# A nanobody against a DUF465 domain-containing protein

The starting design is a nanobody that rests all three of its binding loops, CDR1, CDR2 and CDR3, against a largely helical surface. Its target is a DUF465 domain-containing protein from Thermodesulfobacteriota, possibly just one domain of it. All structures and binding effects described here are computed predictions, not experimental measurements.

Target sequence: MEPRDEAIAKILVKESEEFRREMEAHQRYERILEELNRRPHLTPEEEMERKKIQKLKLAGKDRMARMILAYRKAHPEVGS

Starting nanobody: EVQLLESGGGLVQAGDSLRLSCAASGRSLILFNMGWFRQAPGKEREFVAAIDSPRLNTYYADSVKGRFTISRDNAKNTVYLQMNSLKPEDTAIYYCAARRLSSPLDPRLSRAYLYWGQGTQVTVSS

Residues are numbered sequentially along each chain, without an antibody numbering scheme. In CDR1, Ile30 and Leu31 lie against a helical stretch of the target that includes Ile32, Glu35 and Leu36. CDR2 sits around the target's Arg28 and Tyr29, while CDR3 reaches Glu45, Glu49 and Lys52 on another helical stretch.

Each mutant carries one substitution and is compared with the reference, the best design up to that point.

## CDR3 and the helix around Glu49

The first mutant has phenylalanine in place of Ser102. The serine hydrogen-bonds to the target's Glu49, partly through a backbone contact, and rests against Lys52. The mutant comes out ahead in the prediction and becomes the reference. Phe102 gives up those hydrogen bonds but lies against the target's Glu49, Lys52, Ile53 and Leu56. Covering this partly nonpolar patch is probably worth more than the serine's polar contacts. Other contacts shift too: the binder's Arg27 gains a salt bridge to Glu46, and its Arg100 loses one to Glu45.

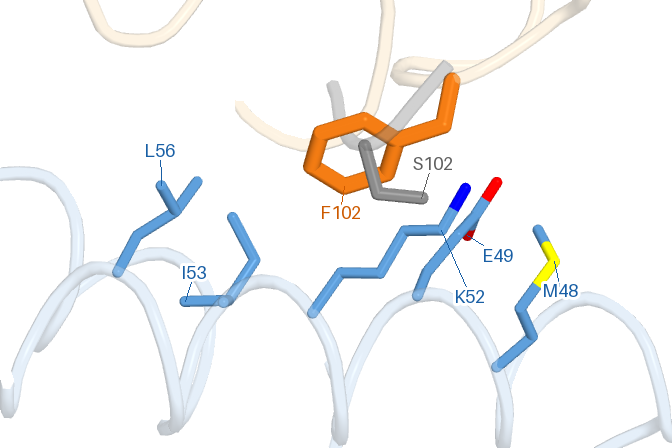
Phenylalanine in place of Ser102, with the old side chain gray, the new one orange, and the target's Met48, Glu49, Lys52, Ile53 and Leu56 blue. Here and below, any dashes link polar atoms that lie close in one sampled model; a bond that most other predictions lack is treated as absent in the text.

Next comes lysine in place of Arg100, which in this reference forms a salt bridge with the target's Glu49. The modelled interface deteriorates, and the arginine stays. Lys100 pairs with the target's Glu45 instead. Positive charge alone is apparently not enough, perhaps because arginine's broad guanidinium group suits Glu49 better than lysine's compact amine.

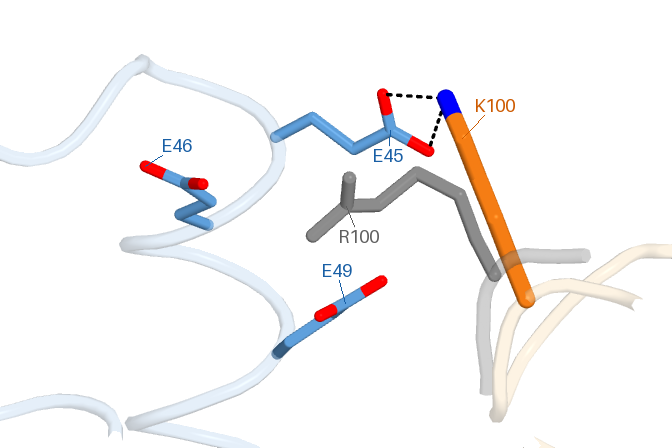
Lysine in place of Arg100, shown with the target's Glu45, Glu46 and Glu49.

## CDR2 and CDR1 beside the target's arginines

In CDR2, a mutant has aspartate in place of Arg55. The arginine hydrogen-bonds to the target's Tyr29 but also lies near the like charge of its Arg63. The prediction puts this mutant ahead, so Asp55 joins Phe102 in the reference. The aspartate only grazes the target's Arg28. With so little direct contact, the gain plausibly comes from removing a positive charge near the target's arginines.

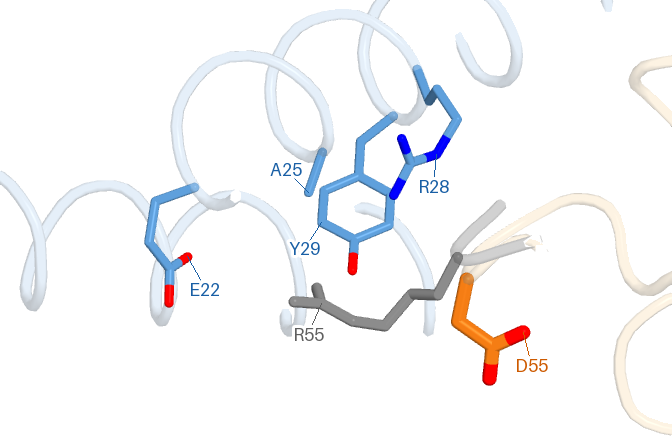
Aspartate in place of Arg55, shown with the target's Glu22, Ala25, Arg28 and Tyr29.

CDR1 is then given tryptophan in place of Arg27. This arginine leans on the target's Arg39, despite their shared charge, and forms a salt bridge with Glu46. The mutant falls behind in the prediction. Trp27 still touches Arg39 but cannot pair with Glu46, which suggests that the salt bridge outweighs the repulsion. A nearby like charge is therefore not sufficient reason to replace a residue.

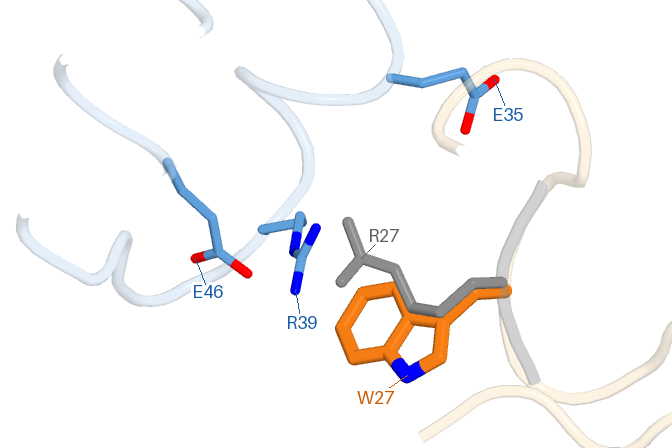
Tryptophan in place of Arg27, shown with the target's Glu35, Arg39 and Glu46.

## The nonpolar side chains of CDR1 and CDR3

Another CDR1 mutant has arginine in place of Leu31, which nestles against the target's Glu35 and Leu36. It comes out far behind in the prediction. No reliable binding arrangement emerges, so there are no new contacts to read. Although Glu35 might seem to invite a positive partner, a long charged side chain is probably a poor replacement beside nonpolar Leu36.

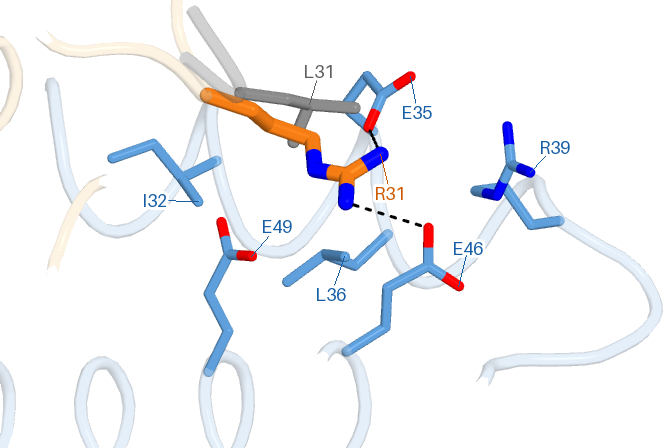
Arginine in place of Leu31, shown with the target's Ile32, Glu35, Leu36, Arg39, Glu46 and Glu49.

In CDR3, the substitution is methionine in place of Phe102, whose ring covers the target's Glu49, Lys52, Ile53 and Leu56. The modelled interface deteriorates sharply, and the nanobody cannot be placed on the target with confidence. Methionine is nonpolar too, but slender and flexible. Together with the serine comparison, this suggests that the patch favors a broad, rigid ring.

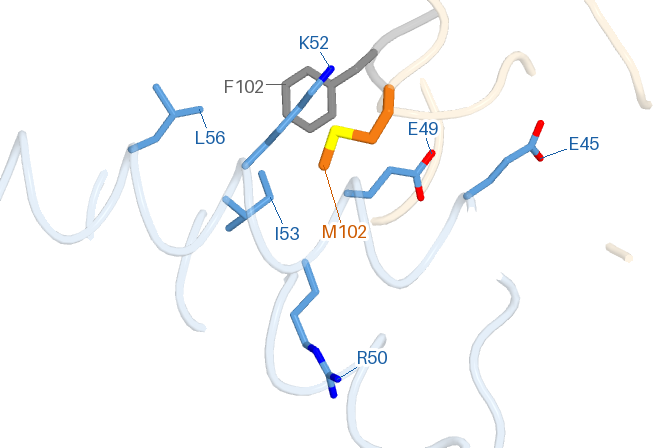
Methionine in place of Phe102, laid onto the earlier design's pose, with the target's Glu45, Glu49, Arg50, Lys52, Ile53 and Leu56.

One position earlier, a mutant carries isoleucine in place of Leu101, which only brushes the target's Ile32 and Glu49. The prediction leaves it well behind the reference. Ile101 sits against Glu49 and Ile53, so the contacts do not explain the loss. One possibility is that isoleucine, which branches right next to the backbone, disturbs the loop between Arg100 and Phe102.

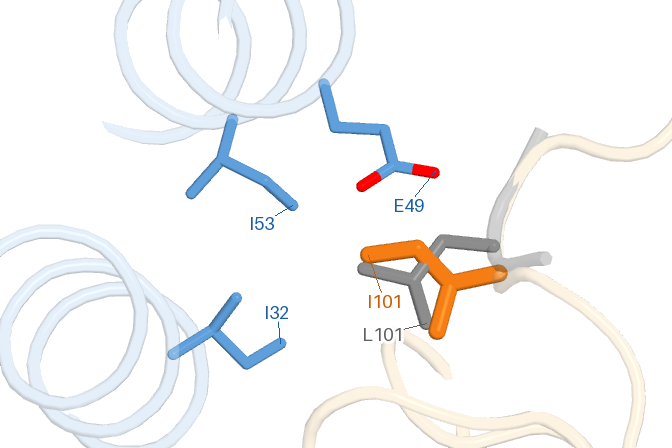
Isoleucine in place of Leu101, shown with the target's Ile32, Glu49 and Ile53.

Back in CDR1, histidine in place of Leu31 changes the side chain facing the target's Glu35 and Leu36. Here the modelled interface deteriorates greatly, and no dependable placement is found. Histidine is shorter than arginine and mostly uncharged, so polarity or shape may be the difficulty with both.

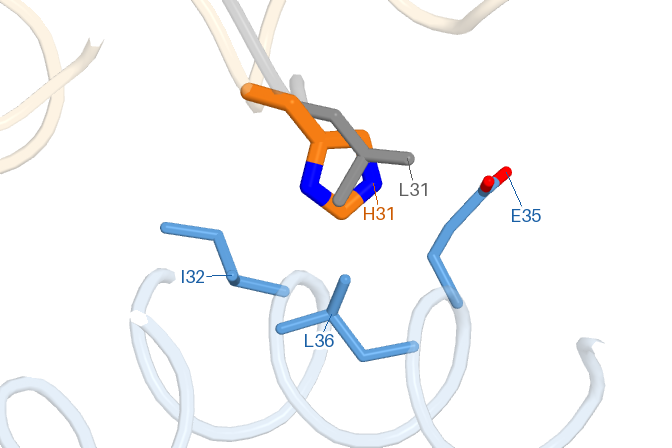
Histidine in place of Leu31, shown with the target's Ile32, Glu35 and Leu36.

The same contact with the target's Glu35 and Leu36 is then tested with isoleucine in place of Leu31. This mutant comes out about level in the prediction, and the reference keeps leucine. Ile31 touches the same target residues, while Glu35 gains a salt bridge from the binder's Arg27 and a backbone hydrogen bond from its Ser28, with no net benefit. The site seems to accept either aliphatic shape, although the same exchange is costly at position 101.

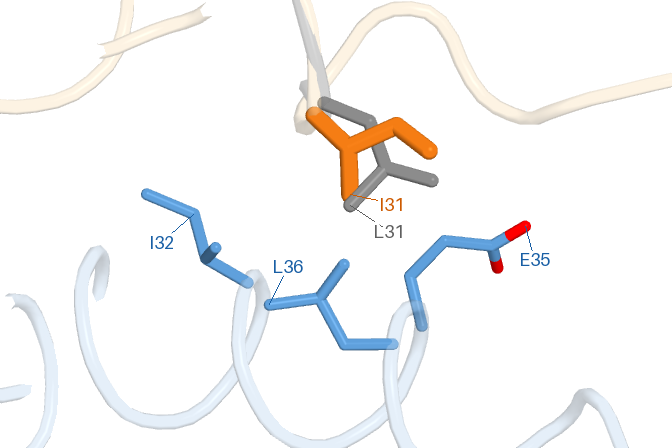
Isoleucine in place of Leu31, shown with the target's Ile32, Glu35 and Leu36.

## Position 100 in CDR3 and position 54 in CDR2

With tyrosine in place of Arg100, an aromatic side chain replaces the salt-bridge partner of the target's Glu49. A large deterioration of the modelled interface follows. Tyr100 lies against Glu45 and Glu49, and the binder's Leu101 and Phe102 gain backbone hydrogen bonds to Glu49. These apparently cannot make up for losing a positive charge among the glutamates.

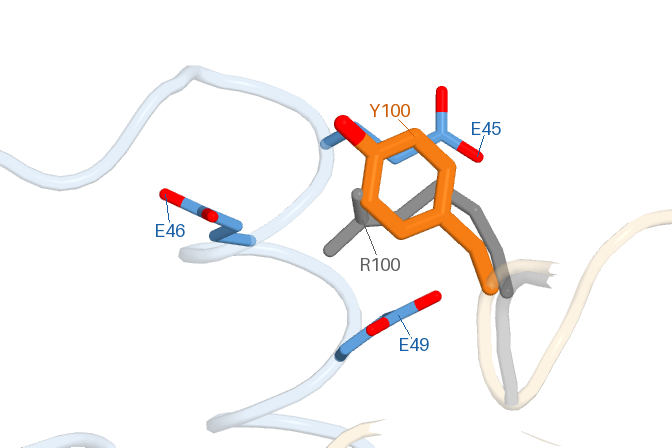
Tyrosine in place of Arg100, shown with the target's Glu45, Glu46 and Glu49.

In CDR2, a mutant has phenylalanine in place of Pro54, which makes a backbone hydrogen bond with the target's Arg28. It ends up far behind in the prediction. Phe54 keeps that bond and reaches the target's Tyr29, Ile32 and Ile53, but the binder's Leu56 loses its contact with Arg28. The ring may be too bulky, making its own contacts at the cost of how the loop sits.

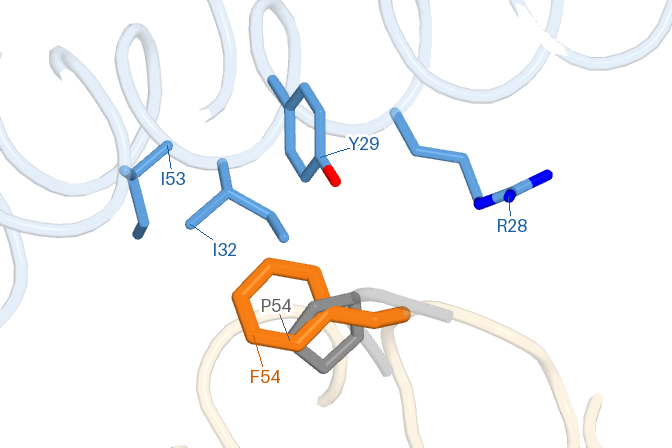
Phenylalanine in place of Pro54, shown with the target's Arg28, Tyr29, Ile32 and Ile53.

The pairing with the target's Glu49 is tested again with methionine in place of Arg100. The modelled interface deteriorates markedly. Met100 touches Glu49, and the binder's Leu101 and Phe102 again gain backbone hydrogen bonds to it. Both neutral replacements fare worse than lysine, which suggests that charge matters most here and arginine's shape adds to it.

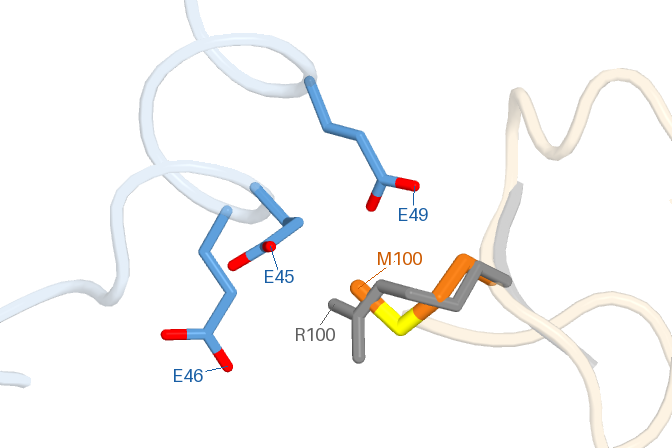
Methionine in place of Arg100, shown with the target's Glu45, Glu46 and Glu49.

The next substitution is valine in place of Pro54, the residue whose backbone bonds to the target's Arg28. The modelled interface improves, and Val54 is carried forward with Asp55 and Phe102. Valine preserves the hydrogen bond and settles against the target's Tyr29 and Ile53, while the binder's Leu56 stays on Arg28. It seems large enough to reach this nonpolar surface without the crowding suspected for phenylalanine.

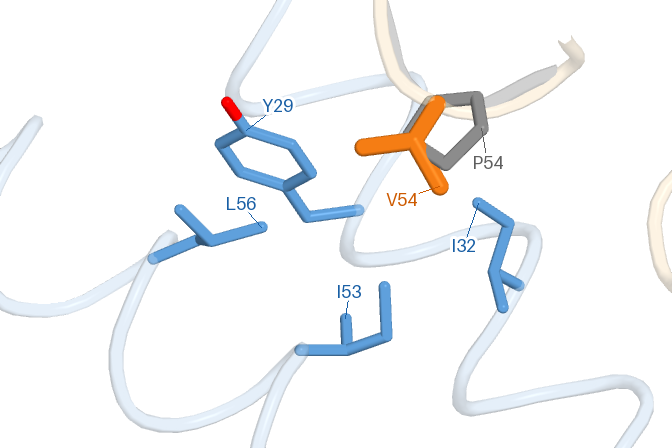
Valine in place of Pro54, shown with the target's Tyr29, Ile32, Ile53 and Leu56.

## Positions across the three loops

A CDR3 mutant has tyrosine in place of Ser103, which makes no lasting contact with the target. The prediction is essentially unchanged, and serine is retained. Tyr103 finds no steady partner either, so the extra ring probably has nothing to act on.

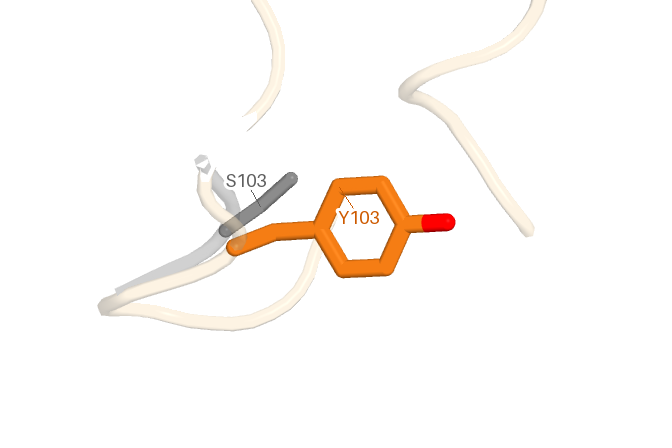
Tyrosine in place of Ser103, with no target residue close enough to be drawn.

In CDR2, glutamate in place of Asp55 lengthens a side chain that just skims the target's Arg28. The mutant comes out roughly even in the prediction, so aspartate stays. Glu55 makes only glancing contact with the target's Arg28, Tyr29 and Leu56. This fits the idea that charge matters more here than exact fit.

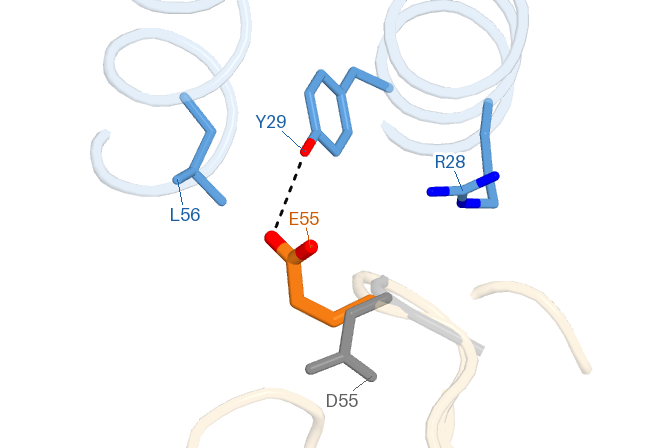
Glutamate in place of Asp55, shown with the target's Arg28, Tyr29 and Leu56.

In CDR1, a mutant has proline in place of Leu31, the side chain resting on the target's Glu35 and Leu36. It comes out behind in the prediction, though by less than the arginine and histidine mutants. Pro31 touches the same residues, so the contacts alone do not explain the drop. Proline is nonpolar but smaller than leucine or isoleucine, and it may fill the space less well or constrain the loop.

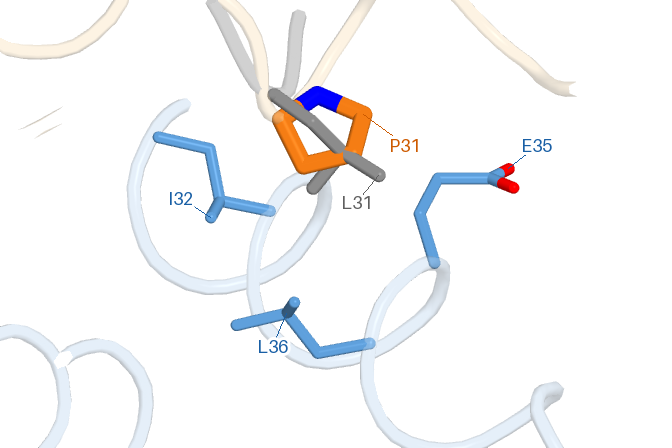
Proline in place of Leu31, shown with the target's Ile32, Glu35 and Leu36.

## The interface as a whole

The best design has valine in place of Pro54, aspartate in place of Arg55 and phenylalanine in place of Ser102. It comes out far ahead of the starting design in the prediction, and its interface is modelled with moderate confidence.

Final nanobody: EVQLLESGGGLVQAGDSLRLSCAASGRSLILFNMGWFRQAPGKEREFVAAIDSVDLNTYYADSVKGRFTISRDNAKNTVYLQMNSLKPEDTAIYYCAARRLFSPLDPRLSRAYLYWGQGTQVTVSS

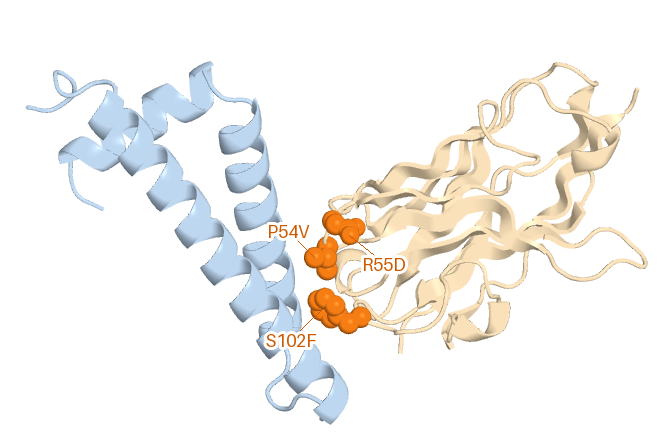
The final complex, with the target pale blue, the binder pale orange and the side chains that differ from the start as orange spheres.

The predictions favor a binder that covers this target's nonpolar patches with side chains of suitable size and pairs arginines with its glutamates. CDR3 does best with phenylalanine at 102 over the target's Lys52, Ile53 and Leu56, arginine at 100 paired with Glu49, and leucine between them. In CDR1, the predictions favor leucine or isoleucine at 31 against the target's Glu35 and Leu36, and arginine at 27 reaching Glu46. In CDR2, they favor compact valine at 54 against the target's Tyr29 and Ile53, with either acidic residue at 55. The binder's Ile30 and Leu56 also touch the target but are untested, and position 103 appears indifferent.

The predictions argue against polar side chains or proline at 31, a bulky ring at 54, arginine at 55 and tryptophan at 27. They also disfavor neutral residues at 100, and even seemingly mild substitutions in CDR3: lysine at 100, isoleucine at 101 and methionine at 102.